# Reading the interface between a minibinder and TipAS

The target is TipAS, an antibiotic-recognition protein from actinomycetes: MTAAVDRMIAARESGLLLSAEDQIAIFGADWQPTWVDEARDRWGDTPQWAQYAERAAERSAQDWQRIADDTAALHADLAAALRAGVGPGSITADRLAERHRASIAVYFDCTHAMHVCLGRRYVGDPEYRAFYDAIEPGLTGWLSAVIDANARAHGVDPETATWAEGGPNQLSQ

The starting design is a 73-residue minibinder: MSETFKQLKKQFFKLVAEIMEVIKEEGDKNSEKANFLRFKIDIYHDLLIDYLLESGDMESFLALFFVQAYVNS

Here is the predicted structure of the unmutated complex.
């Protein structure tokens, strides 16, 4: 294990590909070495991917560590607000929702409609739900409700919001 | 989603749950065990992103980045 880990680190630093045997030794029996060979040729087809690629191109390891630290701090503050009984639609909740939406700009521009869709994904996907609820019990549902209320405050109806690339915000309200 | 994507996602979140428990139990986010789990999580994350770029599922793309960023804090 330790020797295989050392080889993996060295291979990654030198750009060399590990053997299938070494990959399985590191990742375990459920690992499929062919997963590494399934590179796609079509990445970069969406505006969001293009924005991500442009923003990531000059990031240092220090920049990525700062992004990680900021993400954890944000989720700690969300958890604390939930524990304190901060309600969806309150001024405090709206500020946290905007901070959460603004943190996405690290990756690509996020409209209020896209933000609603993200909250919907958290609630509807058992694995994301388990992750967020492990941070704080009830966080998934609360965060989605906070996002929806904030979107309403910005003229977007959560019940009709869609992931529309570059499309107009929903202004029917 | 492909079966491969579902298998990768399952393993990714299994490791995420494991690192969260390890950090809680040890009280040290920078232990050798936690750092090895992060290394594995990062590899699974890279593979998942490759699949999402092909499909264009940018909602999942963003959601996975938040999870990965959280565990690398």
């Amino acid at each position: 294990m330790t020797a295989a880990v050392d080889r993996m680190i060295a291979a990654r630093e030198s750009g060399l590909l590990l053997s299938a045997e070494d990959q399985i030794a590191i990742f375990g029996a459920d690992w499929q070495p062919t997963w590494v060979d399934e590179a796609r040729d079509r990445w970069g087809d969406t505006p969001q991917w293009a924005q991500y690629a442009e923003r990531a191109a000059e990031r240092s390891a220090q920049d990525w560590q700062r992004i990680a630290d900021d993400t954890a701090a944000l989720h700690a503050d969300l958890a604390a607000a939930l524990r304190a009984g901060v309600g969806p639609g309150s001024i405090t909740a709206d500020r946290l929702a905007e901070r959460h939406r603004a943190s996405i700009a690290v990756y690509f521009d996020c409209t209020h409609a896209m933000h609603v869709c993200l909250g919907r994904r958290y609630v509807g996907d058992p694995e994301y739900r388990a992750f967020y609820d492990a941070i704080e019990p009830g966080l998934t549902g609360w965060l989605s409700a906070v996002i929806d209320a904030n979107a309403r405050a910005h003229g977007v109806d959560p019940e009709t919001a869609t992931w529309a690339e570059g499309g107009p915000n929903q202004l029917s309200q | 989603m492909s079966e491969t994507f579902k298998q990768l996602k399952k393993q990714f979140f299994k490791l995420v749950a494991e690192i969260m428990e390890v950090i809680k139990e040890e009280g040290d986010k920078n232990s050798e065990k936690a750092n090895f789990l992060r290394f594995k999580i990062d590899i699974y994350h890279d593979l998942l992103i490759d699949y999402l770029l092909e499909s264009g599922d940018m909602e999942s793309f963003l959601a996975l980045f938040f999870v990965q960023a959280y565990v690398n804090s």

The binder has three helices. Helix 1 meets target Trp35 and the stretch from Asp125 to Ala134, while helix 2 lies against target Arg12, Phe27 and Trp31. Helix 3 runs from target Arg121 and Trp163 toward His75.

Every structure and outcome here is a computational prediction, untested in the laboratory. Each variant is compared with the parent sequence, the best design up to that point, and residues belong to the binder unless assigned to the target.

## The flanking helices and the start of helix 3

What follows from tyrosine in place of Lys40 and glutamine in place of Leu53? The pair is predicted to diminish binding greatly. Lys40 rests against target Phe27 and Leu53 against target Trp49, but the variant cannot be placed reliably, so neither mutation can be singled out.

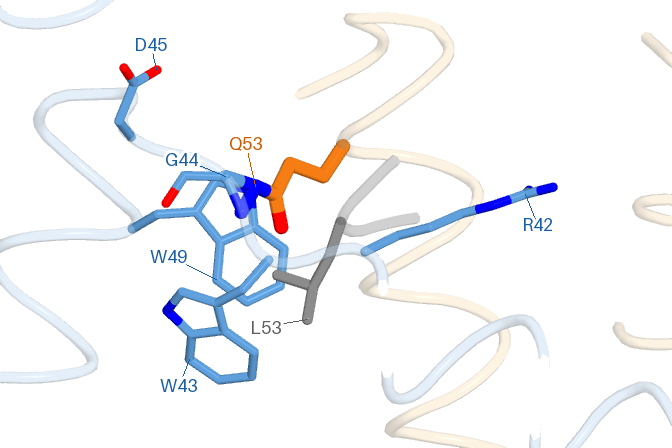
Glutamine (orange) in place of Leu53 (gray), with target residues including Trp43 and Trp49 in blue. These views use one predicted model apiece and draw its polar contacts as dashes; the text goes by what most predictions agree on, which may be fewer bonds.

How does arginine fare in place of Met20? The modelled interaction gets weaker. Arginine still touches target Phe131 and Ala134 and adds a hydrogen bond to the former's backbone. Bringing a charge onto this nonpolar patch may cost more than the bond repays.

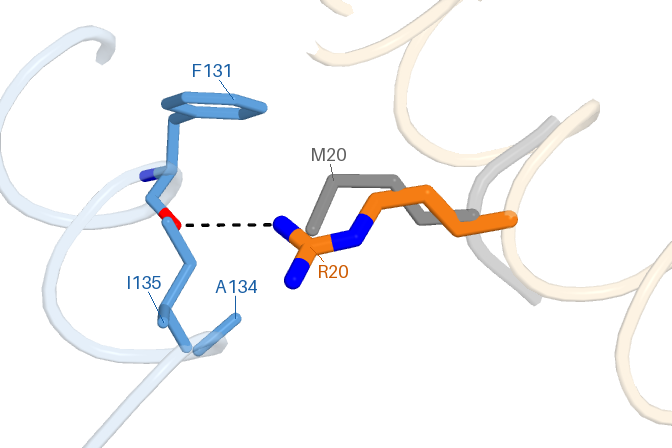
Arginine in place of Met20, beside target Phe131, Ala134 and Ile135.

What about tyrosine in place of Phe36 with tryptophan in place of Glu59? This variant is far less likely to bind, by the model, and finds no dependable position. Phe36 normally meets target Met1 and Val5, and Glu59 forms a salt bridge with target Arg121. Losing that charge pair is one possible cause.

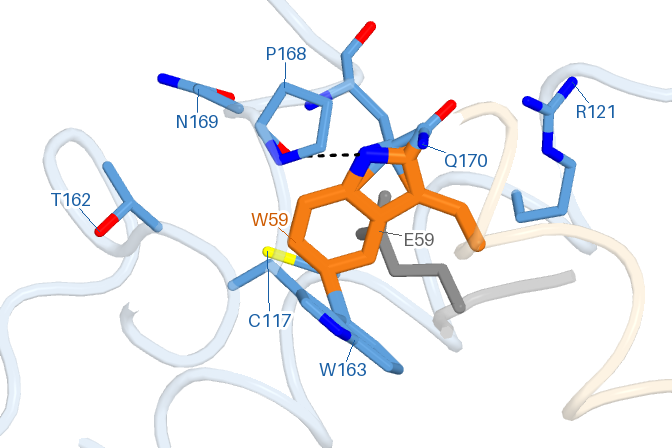
Tryptophan in place of Glu59, near target Cys117, Arg121 and Trp163.

## Along helix 3

What does phenylalanine do in place of Tyr70? It is predicted to boost binding and enters the parent sequence. Both rings contact target Ala72, His75, Phe131 and Ile135, which suggests that this largely nonpolar pocket suits the ring better without its hydroxyl.

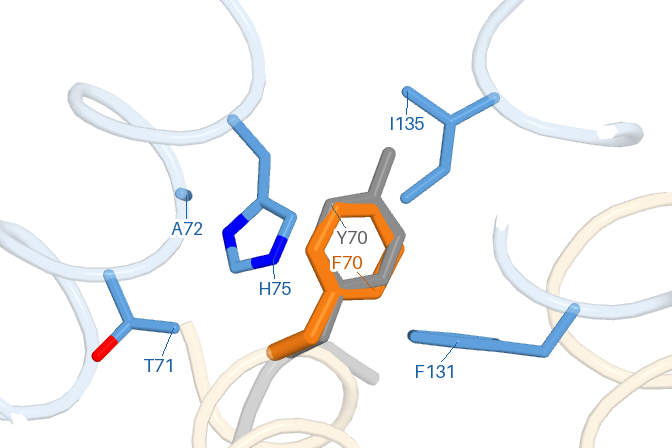
Phenylalanine in place of Tyr70, among target Ala72, His75, Phe131 and Ile135.

How does isoleucine in place of Phe61 compare? It is inferior by the score. The ring lies against target Tyr52, Tyr107 and Phe108, whereas isoleucine holds no lasting contact, probably because it has less reach.

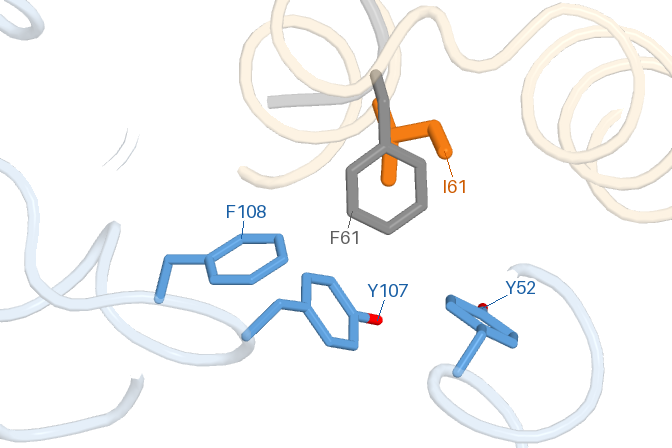
Isoleucine in place of Phe61, with target Tyr52, Tyr107 and Phe108.

What happens with aspartate in place of Gly56 and tryptophan in place of Asn72? The modelled interaction gets much weaker. Position 56 stays off the target, and Trp72 makes a backbone hydrogen bond with target Gln65, which asparagine only grazes. These contacts do not explain the loss, though the loop may need glycine's flexibility.

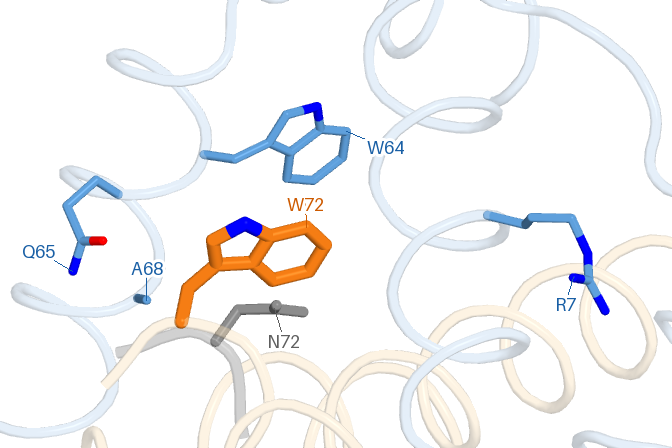
Tryptophan in place of Asn72, near target Trp64, Gln65 and Ala68.

And glutamine in place of Asp46 with tyrosine in place of Ala63? Predicted binding falls sharply, and no trustworthy complex emerges. Asp46 only brushes the target around Arg12, while Ala63 sits against target Tyr128. A bulky ring may not fit there, although the pairing leaves the cause open.

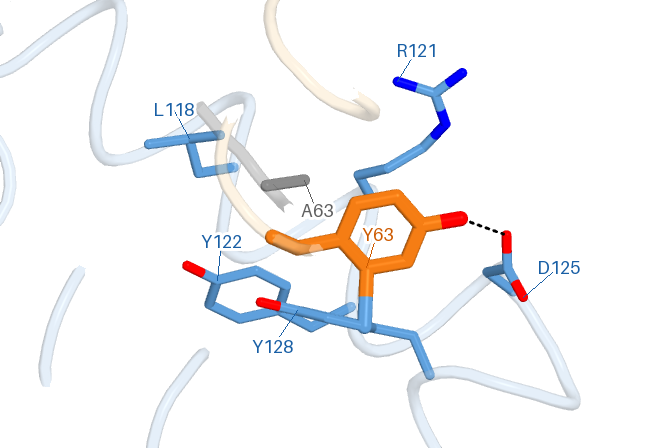
Tyrosine in place of Ala63, with target Arg121, Tyr122 and Tyr128.

What comes of threonine in place of Phe66? The variant is superior by the score and becomes the parent sequence. Phenylalanine presses into a pocket that includes target Thr71, His75, His100 and Ile104, which threonine merely skims. Reduced contact does not itself explain the gain, but the ring may be crowding this partly polar site.

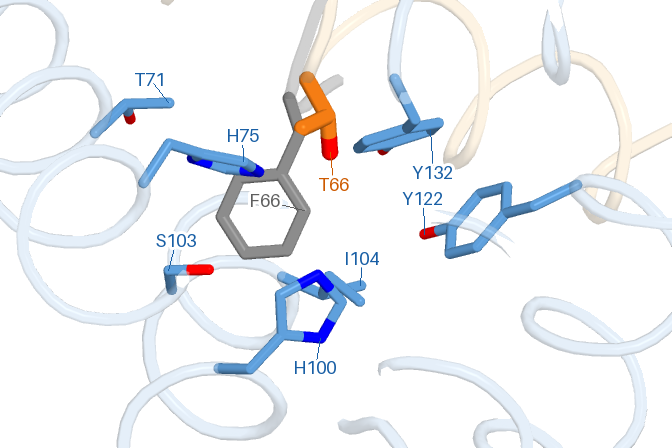
Threonine in place of Phe66, facing target Thr71, His75, Ile104 and Tyr132.

## The rim and the helix 3 pockets

What is the effect of histidine in place of Thr4? Predicted binding hardly changes, so threonine stays. Histidine touches target Glu38 but gives up threonine's hydrogen bond to it and the contact with target Trp35, suggesting that neither is essential.

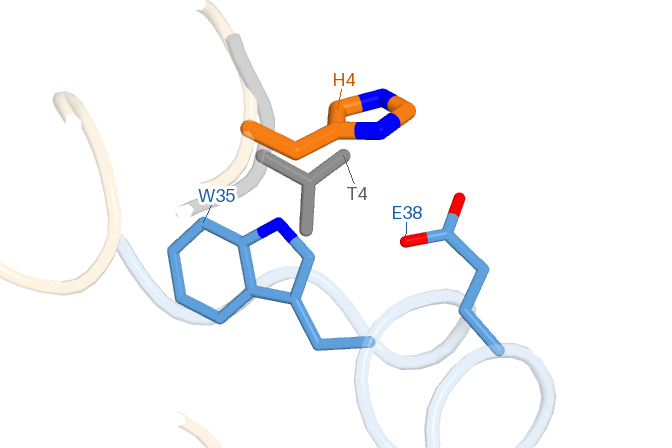
Histidine in place of Thr4, beside target Trp35 and Glu38.

How does leucine do in place of Ala63? It is predicted to diminish binding. Leucine reaches beyond target Tyr128 to Leu118, Arg121 and Tyr122, yet binder Asp46 loses a salt bridge with target Arg12. The added bulk may shift the binder's seating.

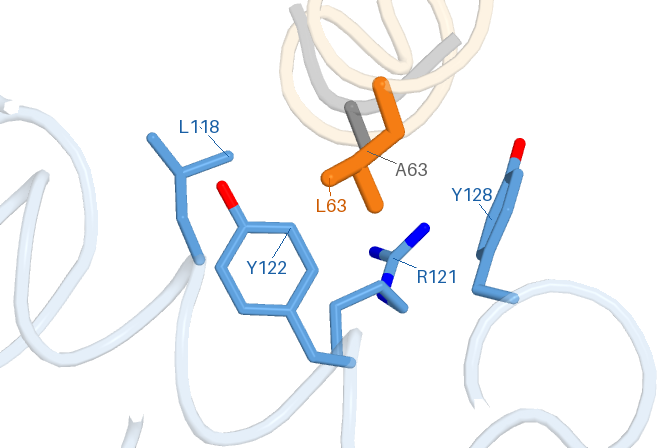
Leucine in place of Ala63, among target Leu118, Arg121, Tyr122 and Tyr128.

What about leucine in place of Phe70? The modelled interaction weakens. Leucine keeps most of the ring's partners but trades target Ile135 for Thr71, and binder Met20 also loses target Ile135. A flat ring seems to fill this pocket better.

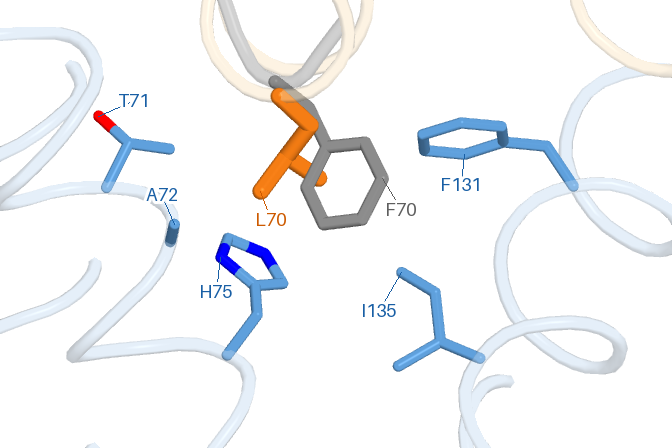
Leucine in place of Phe70, with target Thr71, His75, Phe131 and Ile135.

Where does glutamate in place of Leu53 leave the design? It is less likely to bind, by the model. Leucine touches target Trp43 and Trp49, while glutamate loses the latter and hydrogen-bonds to target Thr46. Nonpolar packing appears more valuable here, which also fits the earlier glutamine variant.

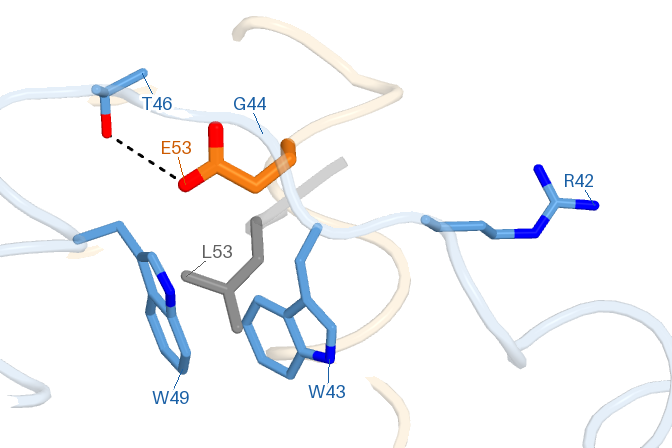
Glutamate in place of Leu53, near target Trp43, Thr46 and Trp49.

What follows from alanine in place of Ser73? The variant is about level by the score, and serine stays. Serine rests on target Ala68, while alanine only brushes that area, so the chain's last side chain probably contributes little.

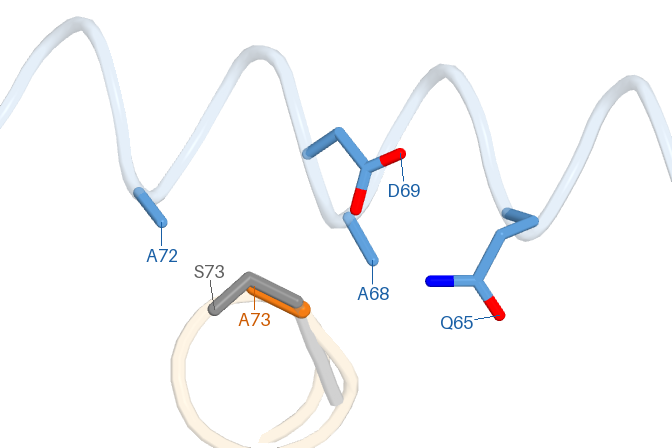
Alanine in place of Ser73, beside target Gln65, Ala68, Asp69 and Ala72.

How do isoleucine in place of Met20 and leucine in place of Glu59 fare together? They are predicted to diminish binding severely. Methionine spans target Phe131, Ala134 and Ile135, but isoleucine scarcely reaches the first. Leu59 lies against target Arg121 and its neighbours without the salt bridge. Either loss, or both, could be responsible.

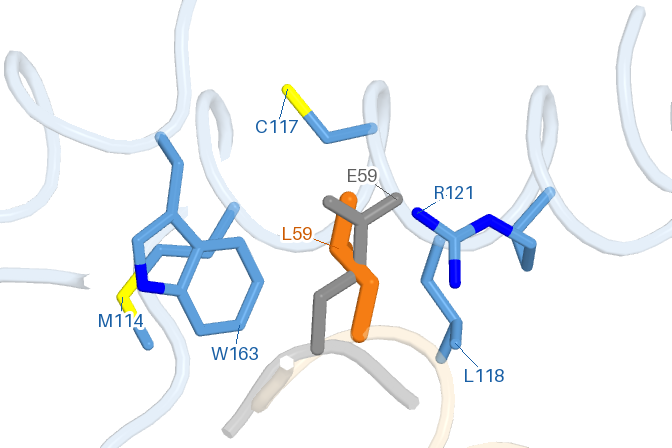
Leucine in place of Glu59, with target Cys117, Leu118, Arg121 and Trp163.

## The face of helix 2 and the middle of helix 3

What does lysine do in place of Glu32? The modelled interaction is much the same, and the parent sequence stands. Lysine has no steady partner, so glutamate's hydrogen bond to the backbone of target Met1 looks dispensable.

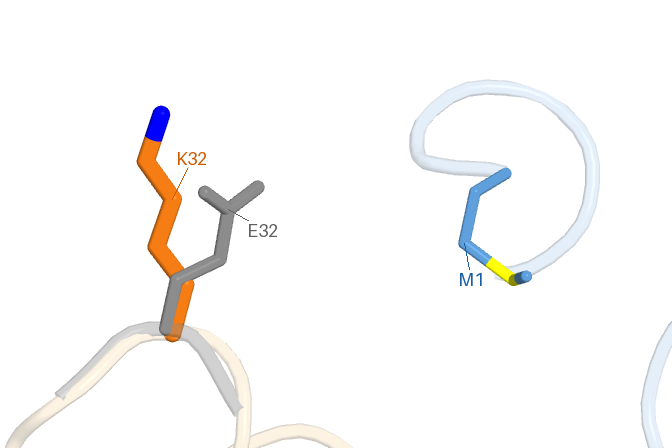
Lysine in place of Glu32, with target Met1.

And leucine in place of Ile43 with methionine in place of Leu47? Predicted binding holds about steady, and neither mutation is kept. Position 43 retains target Arg12 and Phe27 but loses Met8, while position 47 retains target Trp31 and swaps Trp35 for Ala39. This face seems to accept similar nonpolar side chains.

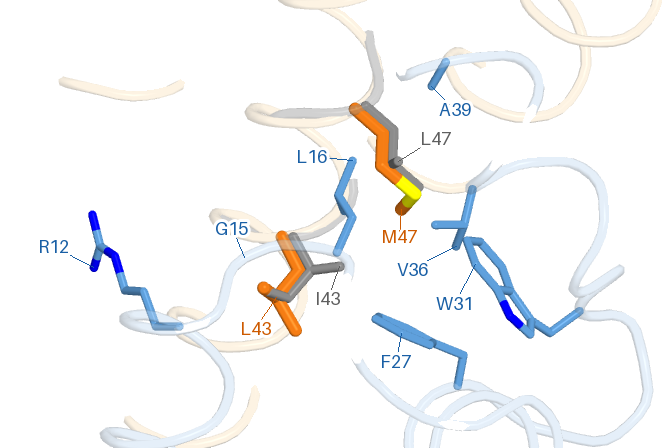
Leucine in place of Ile43 and methionine in place of Leu47, near target Arg12, Phe27, Trp31 and Ala39.

What happens with glutamate in place of Ala63? The variant is far inferior by the score. Glutamate keeps alanine's contact with target Tyr128 and gains a salt bridge with target Arg121, but approaches negatively charged target Asp125. Repulsion may compound the crowding suspected with leucine and tyrosine.

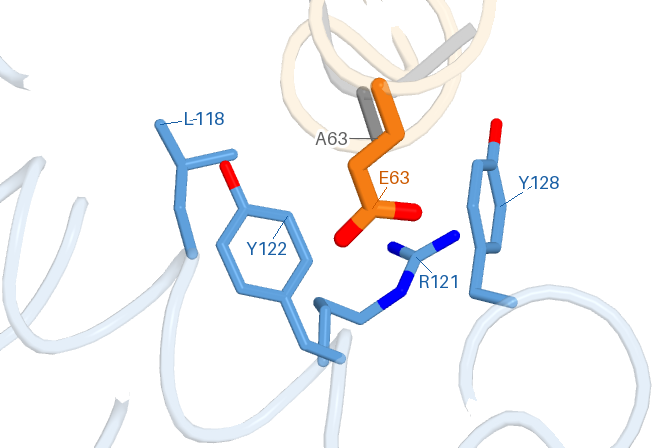
Glutamate in place of Ala63, among target Leu118, Arg121, Tyr122 and Tyr128.

What comes of isoleucine in place of Phe61 with asparagine in place of Phe65? The modelled interaction gets stronger, and both mutations are kept. Of the contacts Phe61 now makes with target Trp43, Trp49 and Tyr52, isoleucine retains only the last. Asn65 touches target Tyr107, as the ring does, and replaces packing against target Tyr52 with a hydrogen bond. That bond may help, since isoleucine alone is inferior in an earlier parent sequence. However, that background still has Phe66, and asparagine is never tried alone, so the credit belongs to the pair.

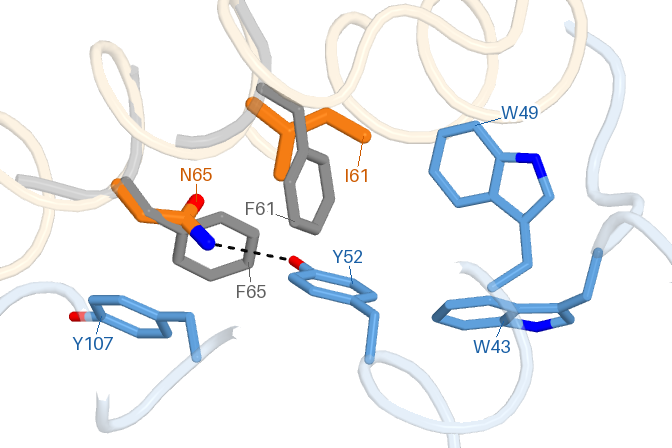
Asparagine in place of Phe65 and isoleucine in place of Phe61, with target Trp43, Trp49, Tyr52 and Tyr107.

## The whole interface

The best design carries Ile61, Asn65, Thr66 and Phe70 and is far more likely to bind than the start, by the model: MSETFKQLKKQFFKLVAEIMEVIKEEGDKNSEKANFLRFKIDIYHDLLIDYLLESGDMESILALNTVQAFVNS

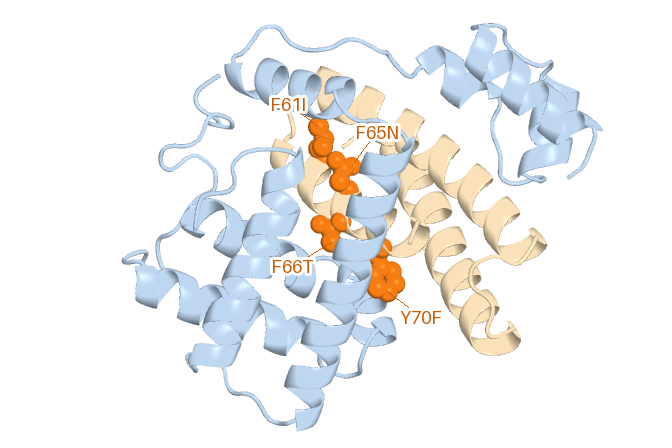
The final complex, with the target pale blue, the binder pale orange and side chains that differ from the start as orange spheres.

The predictions favor nonpolar coverage of target Phe131 and Ile135, with phenylalanine at binder position 70 and methionine at 20. They also favor leucine at 53 and a small alanine at 63. In the middle of helix 3, threonine at 66 and the combination of Ile61 and Asn65 are preferred to phenylalanines. Glu59, paired with target Arg121, and the loop's Gly56 look worth keeping, though that evidence comes only from double mutations.

Positions 4, 32 and 73 tolerate the mutations tried, as do 43 and 47 with similar nonpolar residues. The predictions disfavor bulk or negative charge at 63, arginine at 20 and glutamate at 53, even when those side chains add contacts.